Target, an Fe2OG dioxygenase domain-containing protein from Dasania: MSKPFELLCATGFITEAEQQKLRDIALDYWRQGVLEGNPKGPHRYRAKIWGTEYCNDLIKRLGGRIIEFFQLQGCPVDPQLGWIISLIEKGGQVHPHYDKYPYHDEYKAKHVRCNIMVDKENASGNPVIEGQIVDVPERAVWGFFPSEAEHATQLVDVSRPRIVFQFGFVVPEDYHFPHSGK

Starting design, a 94-residue minibinder: SRLYVRVGRALVELLARYLRESRNRELKRKIRVVLKEARAAYGSGSKKAIVAALKTAVHSHGPLSTELHIEILHLVMELAAGDPNFLKGDVDPD

Structure prediction before any mutation:
């Protein structure tokens, strides 16, 4: 039996126009070499963009929308896994793991990861959390706690790359998602 | 180092502001204790003492307030951003 885990998901979090712009940004950065290879595995690329020129006005507005939706006002961006553009091409996969943050115990804090699914082909590349495939359609947002829930992705087995914009924050350990998704 | 001393000063200033402005008696009582340690740590210039004061502000006195906890976390994350050996974790995007 899978362990229960906290998740907040909302479909239609971004518009089709916003999605298209984010897709274009990610592909442009990938072509320019801004998205670097991930040492944790082949076919995985990312850029840490918080505090850089690559975090443009659209991404900042979406970060603000994330802050409103998840009630993260005043919470610091995680300097290690802050805001990230993630691209996984065919053959790439994130294997099951927990993230380990030393500040969890030392400072009574945890990382919350709030992701926007910009691009995926059908059922390819969904997150897998505590062994459960979480069907996250394009333009949806999903939030979870990577040190509290074992997580992975499905294998990306199609030619369209998986593109996710990640917004990582540090919160007090007693933070929980708002119930406002209705 | 200059980073740790700057964070130590910011912690003292943060705690002093809450002591001055808060209307919560229990929070102010806890802040007085933590502020004493923070001032000593800042005055020493010791990296270890400043880190210990940050931990004490979070741990030993319980939640002083959610808002104060978050502001202390900003200082902790400033150290993490400026010192690659501070609070390094084992993480994977996605």
């Amino acid at each position: 039996m899978s362990k229960p885990f906290e998740l907040l998901c909302a479909t239609g979090f971004i518009t089709e126009a916003e999605q298209q712009k984010l897709r274009d940004i990610a592909l442009d950065y990938w072509r320019q070499g801004v998205l670097e290879g991930n040492p944790k595995g082949p076919h995985r690329y990312r850029a840490k963009i918080w505090g850089t020129e690559y975090c443009n006005d659209l991404i900042k507005r979406l970060g603000g929308r994330i802050i409103e939706f998840f009630q993260l006002q005043g919470c610091p961006v995680d300097p290690q896994l802050g805001w990230i553009i993630s691209l996984i091409e065919k053959g790439g996969q994130v294997h099951p793991h927990y993230d380990k943050y030393p500040y969890h115990d030392e400072y009574k804090a945890k990382h919350v990861r709030c992701n926007i699914m910009v691009d995926k082909e059908n059922a390819s590349g969904n997150p897998v959390i505590e062994g459960q495939i979480v069907d996250v359609p394009e333009r949806a947002v999903w939030g979870f706690f990577p040190s509290e829930a074992e997580h992975a992705t499905q294998l990306v087995d199609v030619s369209r790359p998986r593109i996710v914009f990640q917004f990582g924050f540090v919160v007090p350990e007693d933070y929980h998602f708002p119930h406002s998704g209705k | 180092s200059r980073l740790y001393v700057r964070v130590g000063r910011a912690l003292v200033e943060l705690l002093a502001r809450y002591l001055r402005e808060s209307r919560n008696r229990e929070l102010k009582r806890k802040i007085r204790v933590v502020l004493k340690e923070a001032r000593a740590a800042y005055g020493s210039g010791s990296k270890k003492a400043i880190v210990a004061a940050l931990k004490t502000a979070v741990h030993s006195h319980g939640p002083l307030s959610t808002e104060l906890h978050i502001e202390i976390l900003h200082l902790v994350m400033e150290l993490a951003a400026g010192d690659p050996n501070f609070l390094k974790g084992d993480v994977d995007p996605d």

The binder's third and fourth helices lay against target residues Glu106 to Ala109, Gly74 to Pro79, Val170 and Pro172. Its C-terminal loop ran past the target's Asp99 to Tyr103 and reached the basic residues Lys40 and Arg44. All structures and binding effects described here were computed, not measured. Each step mutated the template, meaning the best design up to that point.

## Step 1: p.His69Gln

Binder His69, in helix 4, hydrogen-bonded to the backbone of target Tyr107 and Lys108 and rested against Lys108 and Pro172. I'd call p.His69Gln a predicted loser for binding, and it was dropped. Glutamine kept the Lys108 bond and the Pro172 contact but lost the Tyr107 bond and the Lys108 packing. The ring probably combined shape and hydrogen bonding in a way the flexible amide could not.

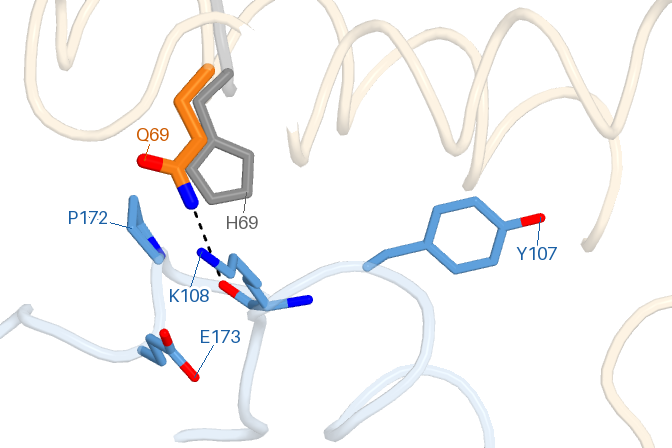
The p.His69Gln site, with the old side chain gray, the new one orange and target Tyr107, Lys108 and Pro172 blue. Only one of the repeated predictions is pictured each time, with dashes for its possible hydrogen bonds; the description keeps to bonds found in a majority of the models.

## Step 2: p.Gly89Ala

Gly89, in the binder's loop, made a backbone hydrogen bond to target Gln80. Following p.Gly89Ala, the target was predicted to be bound about as well as by the template, which stayed. Alanine touched target Tyr101, while the Gln80 bond passed to binder Leu87, perhaps an even trade.

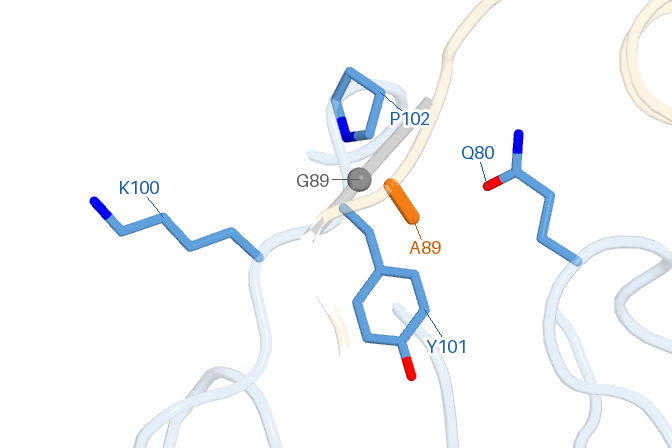
The p.Gly89Ala site with target Gln80 and Tyr101.

## Step 3: p.Leu87Met

Binder Leu87, in the same loop, lay against target Pro102, Tyr103 and Tyr107. Under p.Leu87Met, the modelled interaction was essentially unaffected, and leucine stayed. Methionine reached Pro102 and Tyr103 only, suggesting that Tyr107 contact from this position was dispensable.

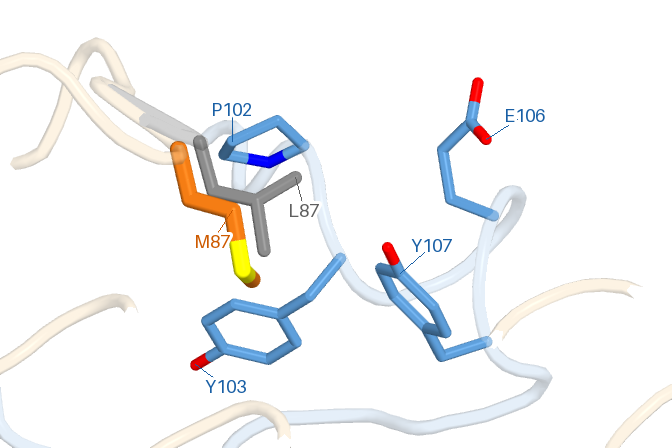
The p.Leu87Met site with target Pro102, Tyr103 and Tyr107.

## Step 4: p.His59Tyr

Binder His59, in helix 3, hydrogen-bonded to the backbone of target Glu106 and touched Lys108. Upon p.His59Tyr, the complex was predicted to form about as readily, so the template stood. Tyrosine added a bond to the target's Asp105 backbone and packing against Glu106. The contacts did not explain why this brought no gain.

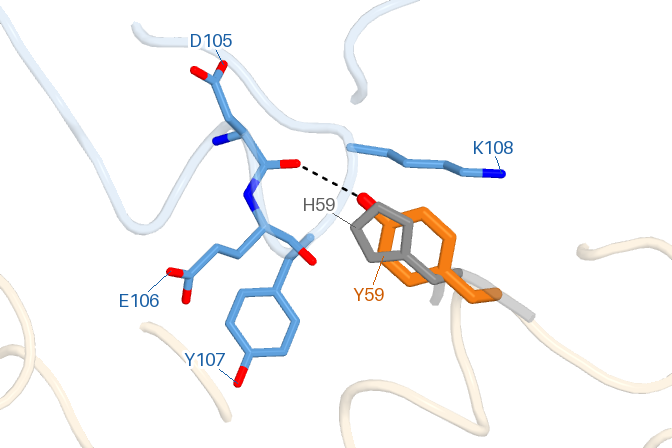
The p.His59Tyr site with target Asp105, Glu106 and Lys108.

## Step 5: p.Leu73Gln

Binder Leu73, in helix 4, sat against target Ala109 and Pro172. With p.Leu73Gln, predicted affinity was greatly diminished versus the template, and the mutation was discarded. Glutamine bonded to the target's Tyr107 backbone but gave up both nonpolar contacts, and binder His69 lost its own bond to Tyr107. A polar amide probably suited this hydrophobic patch poorly and disturbed its neighbour as well.

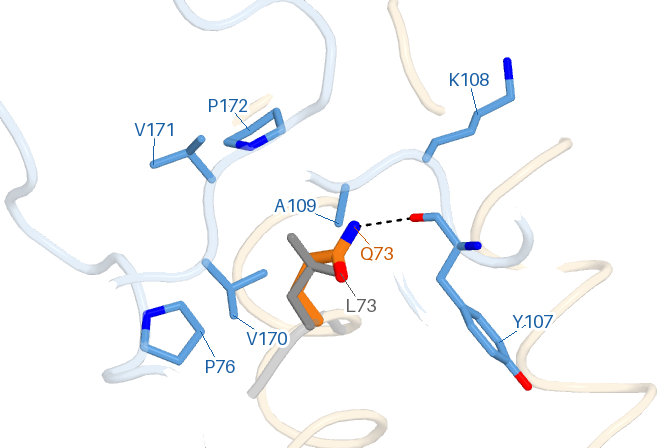
The p.Leu73Gln site with target Tyr107, Ala109 and Pro172.

## Step 6: p.Ile70Lys

Binder Ile70, also in helix 4, touched target Gly74, Cys75 and Pro172. Computed against the template, p.Ile70Lys was positive for binding and was carried forward. Lysine kept those contacts and added a hydrogen bond to the backbone of target Gln73. Nearby, binder Leu73 gained contact with target Pro76, and binder His74 with target Cys75. Lysine's hydrocarbon stem likely stood in for isoleucine while its amine reached a backbone carbonyl.

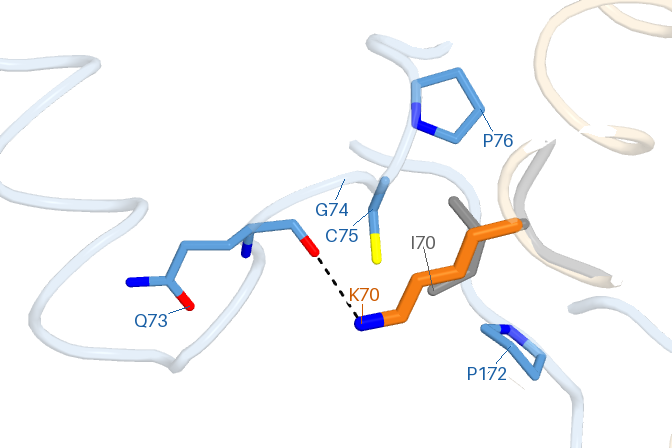
The p.Ile70Lys site with target Gln73, Gly74, Cys75 and Pro172.

## Step 7: p.Lys55Arg

Binder Lys55, in helix 3, lay along target Glu106 and Tyr107 and formed a salt bridge with the glutamate. I'd call p.Lys55Arg neutral for predicted binding, and it was not kept. Arginine only grazed both residues, which suggested that the salt bridge contributed little.

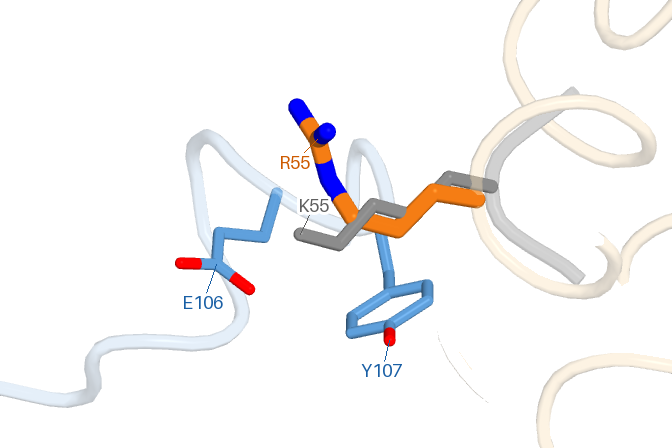
The p.Lys55Arg site with target Glu106 and Tyr107.

## Step 8: p.Lys70Tyr

Binder Lys70 bonded to the target's Gln73 backbone and touched Gly74, Cys75 and Pro172. Following p.Lys70Tyr, predicted binding was far worse than the template's, so lysine stayed. Tyrosine held only Cys75 and Pro172, and the neighbouring contacts gained in step 6 disappeared. Since isoleucine also lacked the hydrogen bond, a poor fit of the bulky ring may have added to the loss.

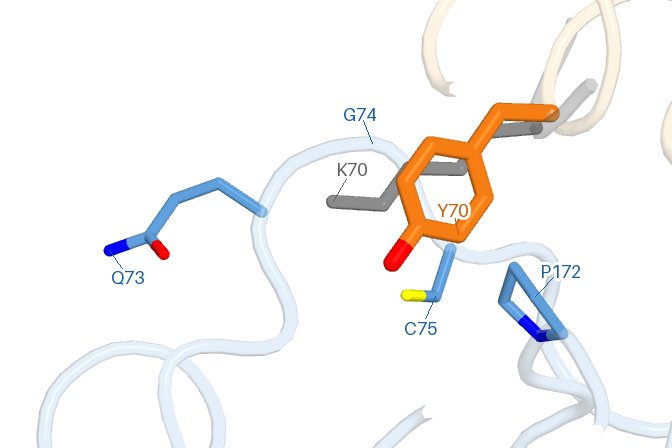
The p.Lys70Tyr site with target Gln73, Gly74, Cys75 and Pro172.

## Step 9: p.Leu87Ala

In this template, binder Leu87 rested only on target Pro102. Under p.Leu87Ala, the computed interaction was about the same, and the template stood. Alanine merely brushed target Tyr103, so a large side chain appeared unnecessary here.

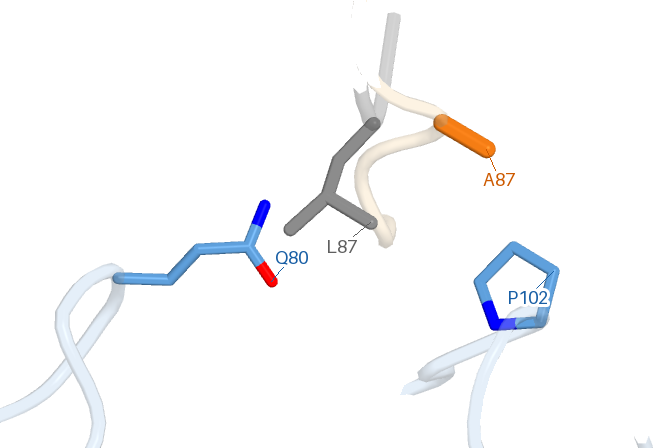
The p.Leu87Ala site with target Gln80 and Pro102.

## Step 10: p.Leu87Pro

Binder Leu87, still against target Pro102, was changed to proline. Upon p.Leu87Pro, the complex was predicted to form more readily, and this design became the template. Proline touched the same Pro102, so contacts did not explain the gain. With methionine and alanine both neutral, a plausible reason was that proline's ring restrained the loop near its bound shape.

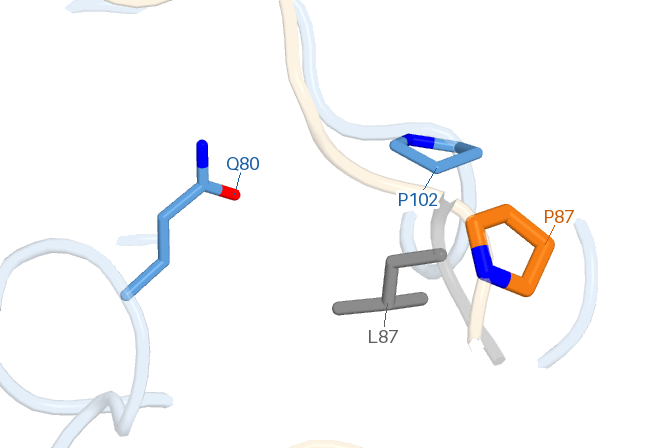
The p.Leu87Pro site with target Gln80 and Pro102.

## Step 11: p.Pro93Asp

Pro93, near the binder's C-terminus, leaned on target Arg46. With p.Pro93Asp, predicted affinity stayed near that of the template, which was retained. Aspartate formed salt bridges with target Arg44 and Arg46 and a hydrogen bond with Asn38. The cost of desolvating charges and loosening the backbone may have offset these bonds.

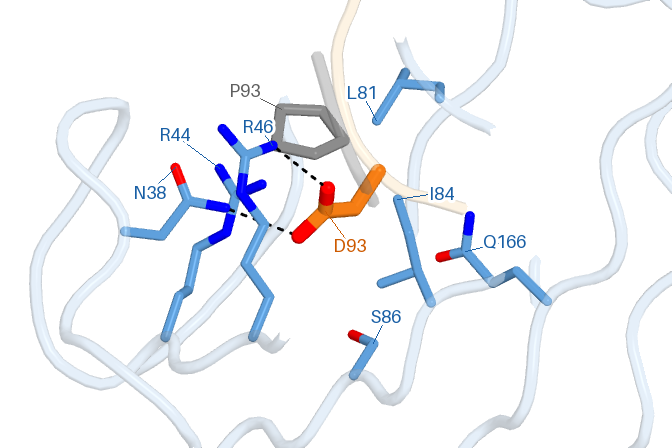
The p.Pro93Asp site with target Asn38, Arg44 and Arg46.

## Step 12: p.Val33Ala

Binder Val33, in helix 2, had no lasting contact with the target. Computed against the template, p.Val33Ala was flat for binding and was not adopted. Alanine made no contact either, as expected away from the interface.

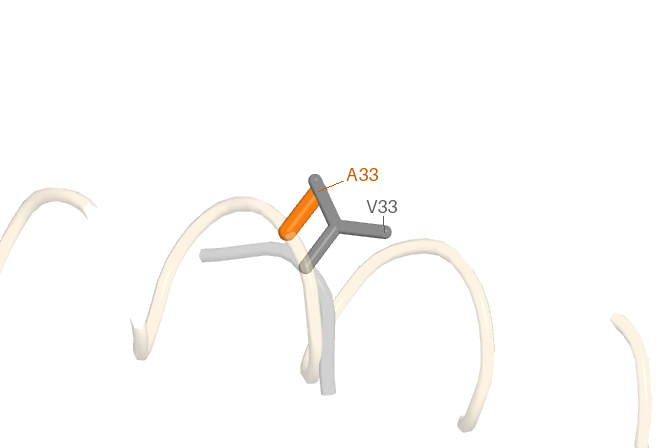
The p.Val33Ala site, with no target residue near enough to draw.

## Step 13: p.Pro63Asp

Binder Pro63, in helix 3, also lacked a stable partner on the target. I'd call p.Pro63Asp neutral for modelled binding, and proline stayed. Aspartate came near the like charge of target Asp174, but solvent may have screened the repulsion.

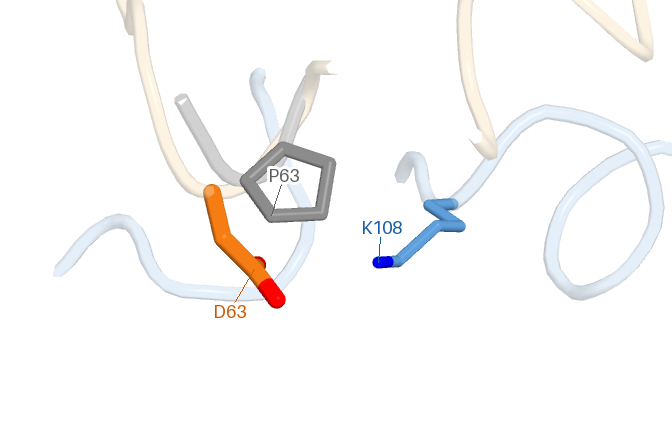
The p.Pro63Asp site with target Lys108.

## Step 14: p.His69Trp

Binder His69 still bonded to the backbone of target Tyr107 and Lys108 and touched Lys108 and Pro172. Following p.His69Trp, the target was predicted to be bound worse than by the template, so histidine stayed. Tryptophan spread over target Lys108, Pro172, Glu173 and Asp174 but made neither hydrogen bond. Together with step 1, this suggested that the backbone bonds mattered more than added surface.

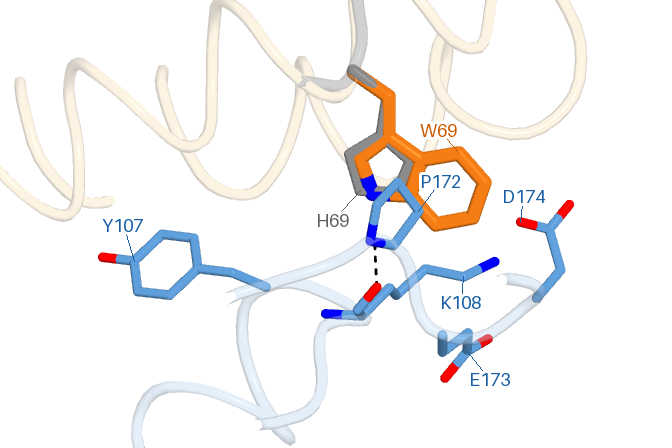
The p.His69Trp site with target Tyr107, Lys108 and Pro172 to Asp174.

## Step 15: p.Lys55Arg

On the template now carrying Pro87, binder Lys55 still paired with target Glu106 and touched Tyr107. Under p.Lys55Arg, the predicted interaction was again essentially unaffected, and lysine stayed. This time arginine kept the salt bridge, though not the Tyr107 packing. Similar outcomes with and without the bridge pointed to a minor role for it.

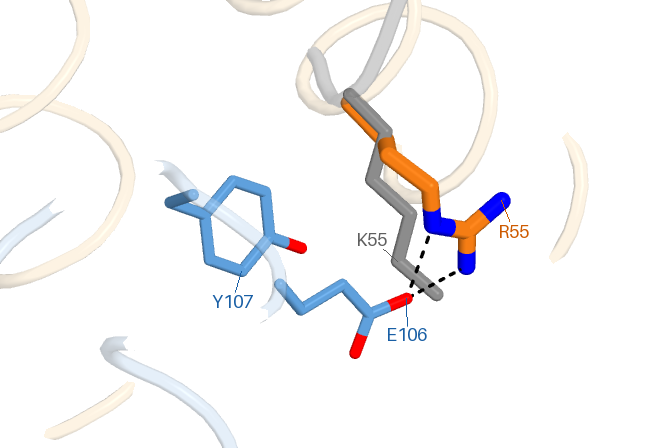
The p.Lys55Arg site beside target Glu106 and Tyr107.

## Step 16: p.His74Gln

Binder His74, in helix 4, hydrogen-bonded to the backbone of target Gly74 and touched Cys75 and Pro76. Upon p.His74Gln, the modelled complex formed about as readily, leaving the template unchanged. Glutamine preserved the bond and the Pro76 contact, apparently enough at this position.

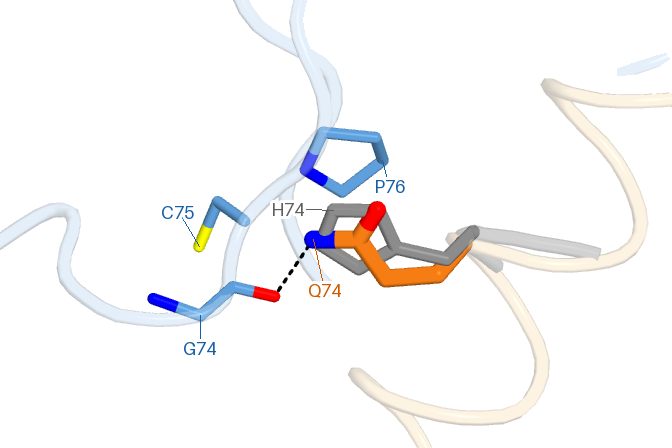
The p.His74Gln site with target Gly74, Cys75 and Pro76.

## Step 17: p.Asp94Gln

The binder's terminal Asp94 only skimmed target Ser86, Ile88, Val94, Arg113 and Gln166. With p.Asp94Gln, predicted affinity was roughly retained, and the template stood. Glutamine touched target His151, and its backbone bonded to target Ser86, Arg162 and Gln166. Contacts here had shifted between models, so the terminus was probably too mobile to profit.

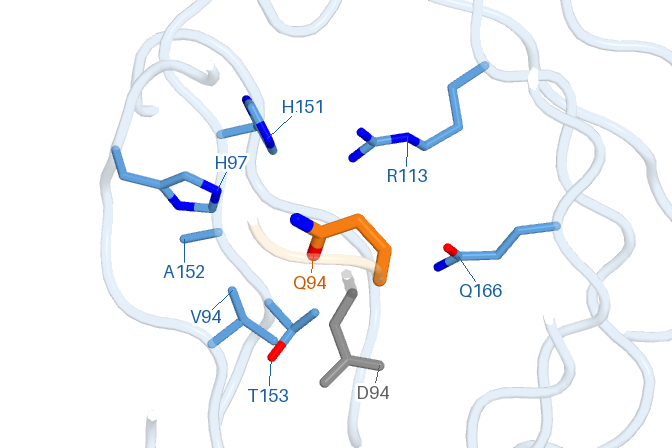
The p.Asp94Gln site with target Val94, Arg113, His151 and Gln166.

## Step 18: p.Ala81Lys

Binder Ala81, in helix 4, touched target Pro79. Computed against the template, p.Ala81Lys was flat for binding and was not kept. Lysine touched the same proline, and its amine seemingly found no partner.

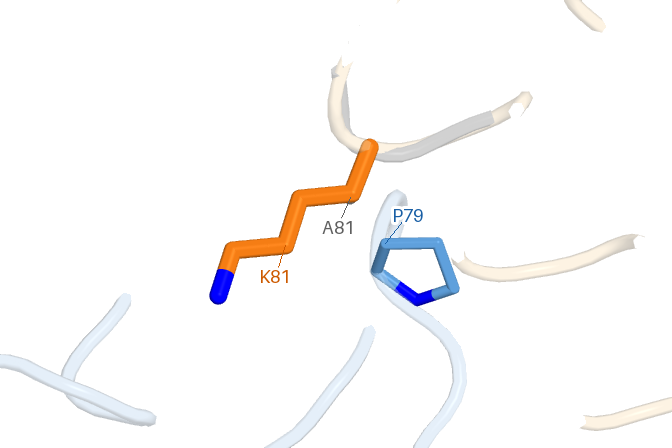
The p.Ala81Lys site with target Pro79.

## The resulting design and the target's preferences

The best design carried p.Ile70Lys/p.Leu87Pro. It was predicted to bind better than the starting design, with a confidently modelled interface.

Its sequence: SRLYVRVGRALVELLARYLRESRNRELKRKIRVVLKEARAAYGSGSKKAIVAALKTAVHSHGPLSTELHKEILHLVMELAAGDPNFPKGDVDPD

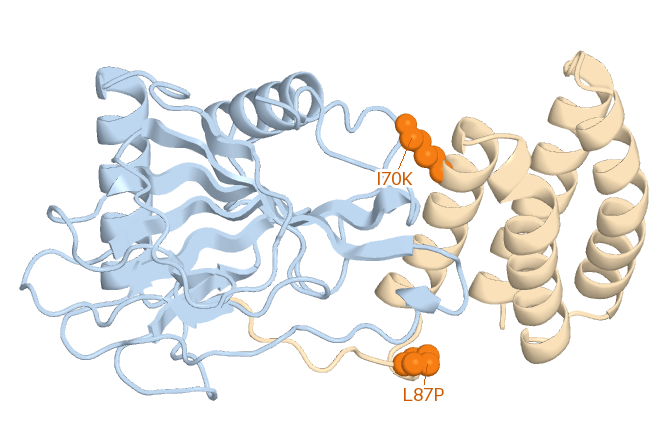
The whole final complex, with the target pale blue, the binder pale orange and the p.Ile70Lys/p.Leu87Pro side chains as orange spheres.

The predictions favored a helix 4 that covered the target's nonpolar patch around Pro172 while hydrogen-bonding to the backbone on either side. On the binder, that meant histidine at 69, a long, slender, amine-tipped lysine at 70 and a hydrophobic leucine at 73. Position 74 accepted histidine or glutamine. In the loop, proline was favored at 87, probably for its rigidity. Binder Val58, Val76, Met77 and Asp90 to Val91 and Asp92 also lined the interface but were never mutated, so their preferences remained untested.

The predictions most strongly disfavored polar glutamine at binder position 73 and bulky tyrosine at 70, followed by replacements at 69 that gave up backbone hydrogen bonds. Extra polar contacts at 59, 93 and 94 brought no clear predicted gain.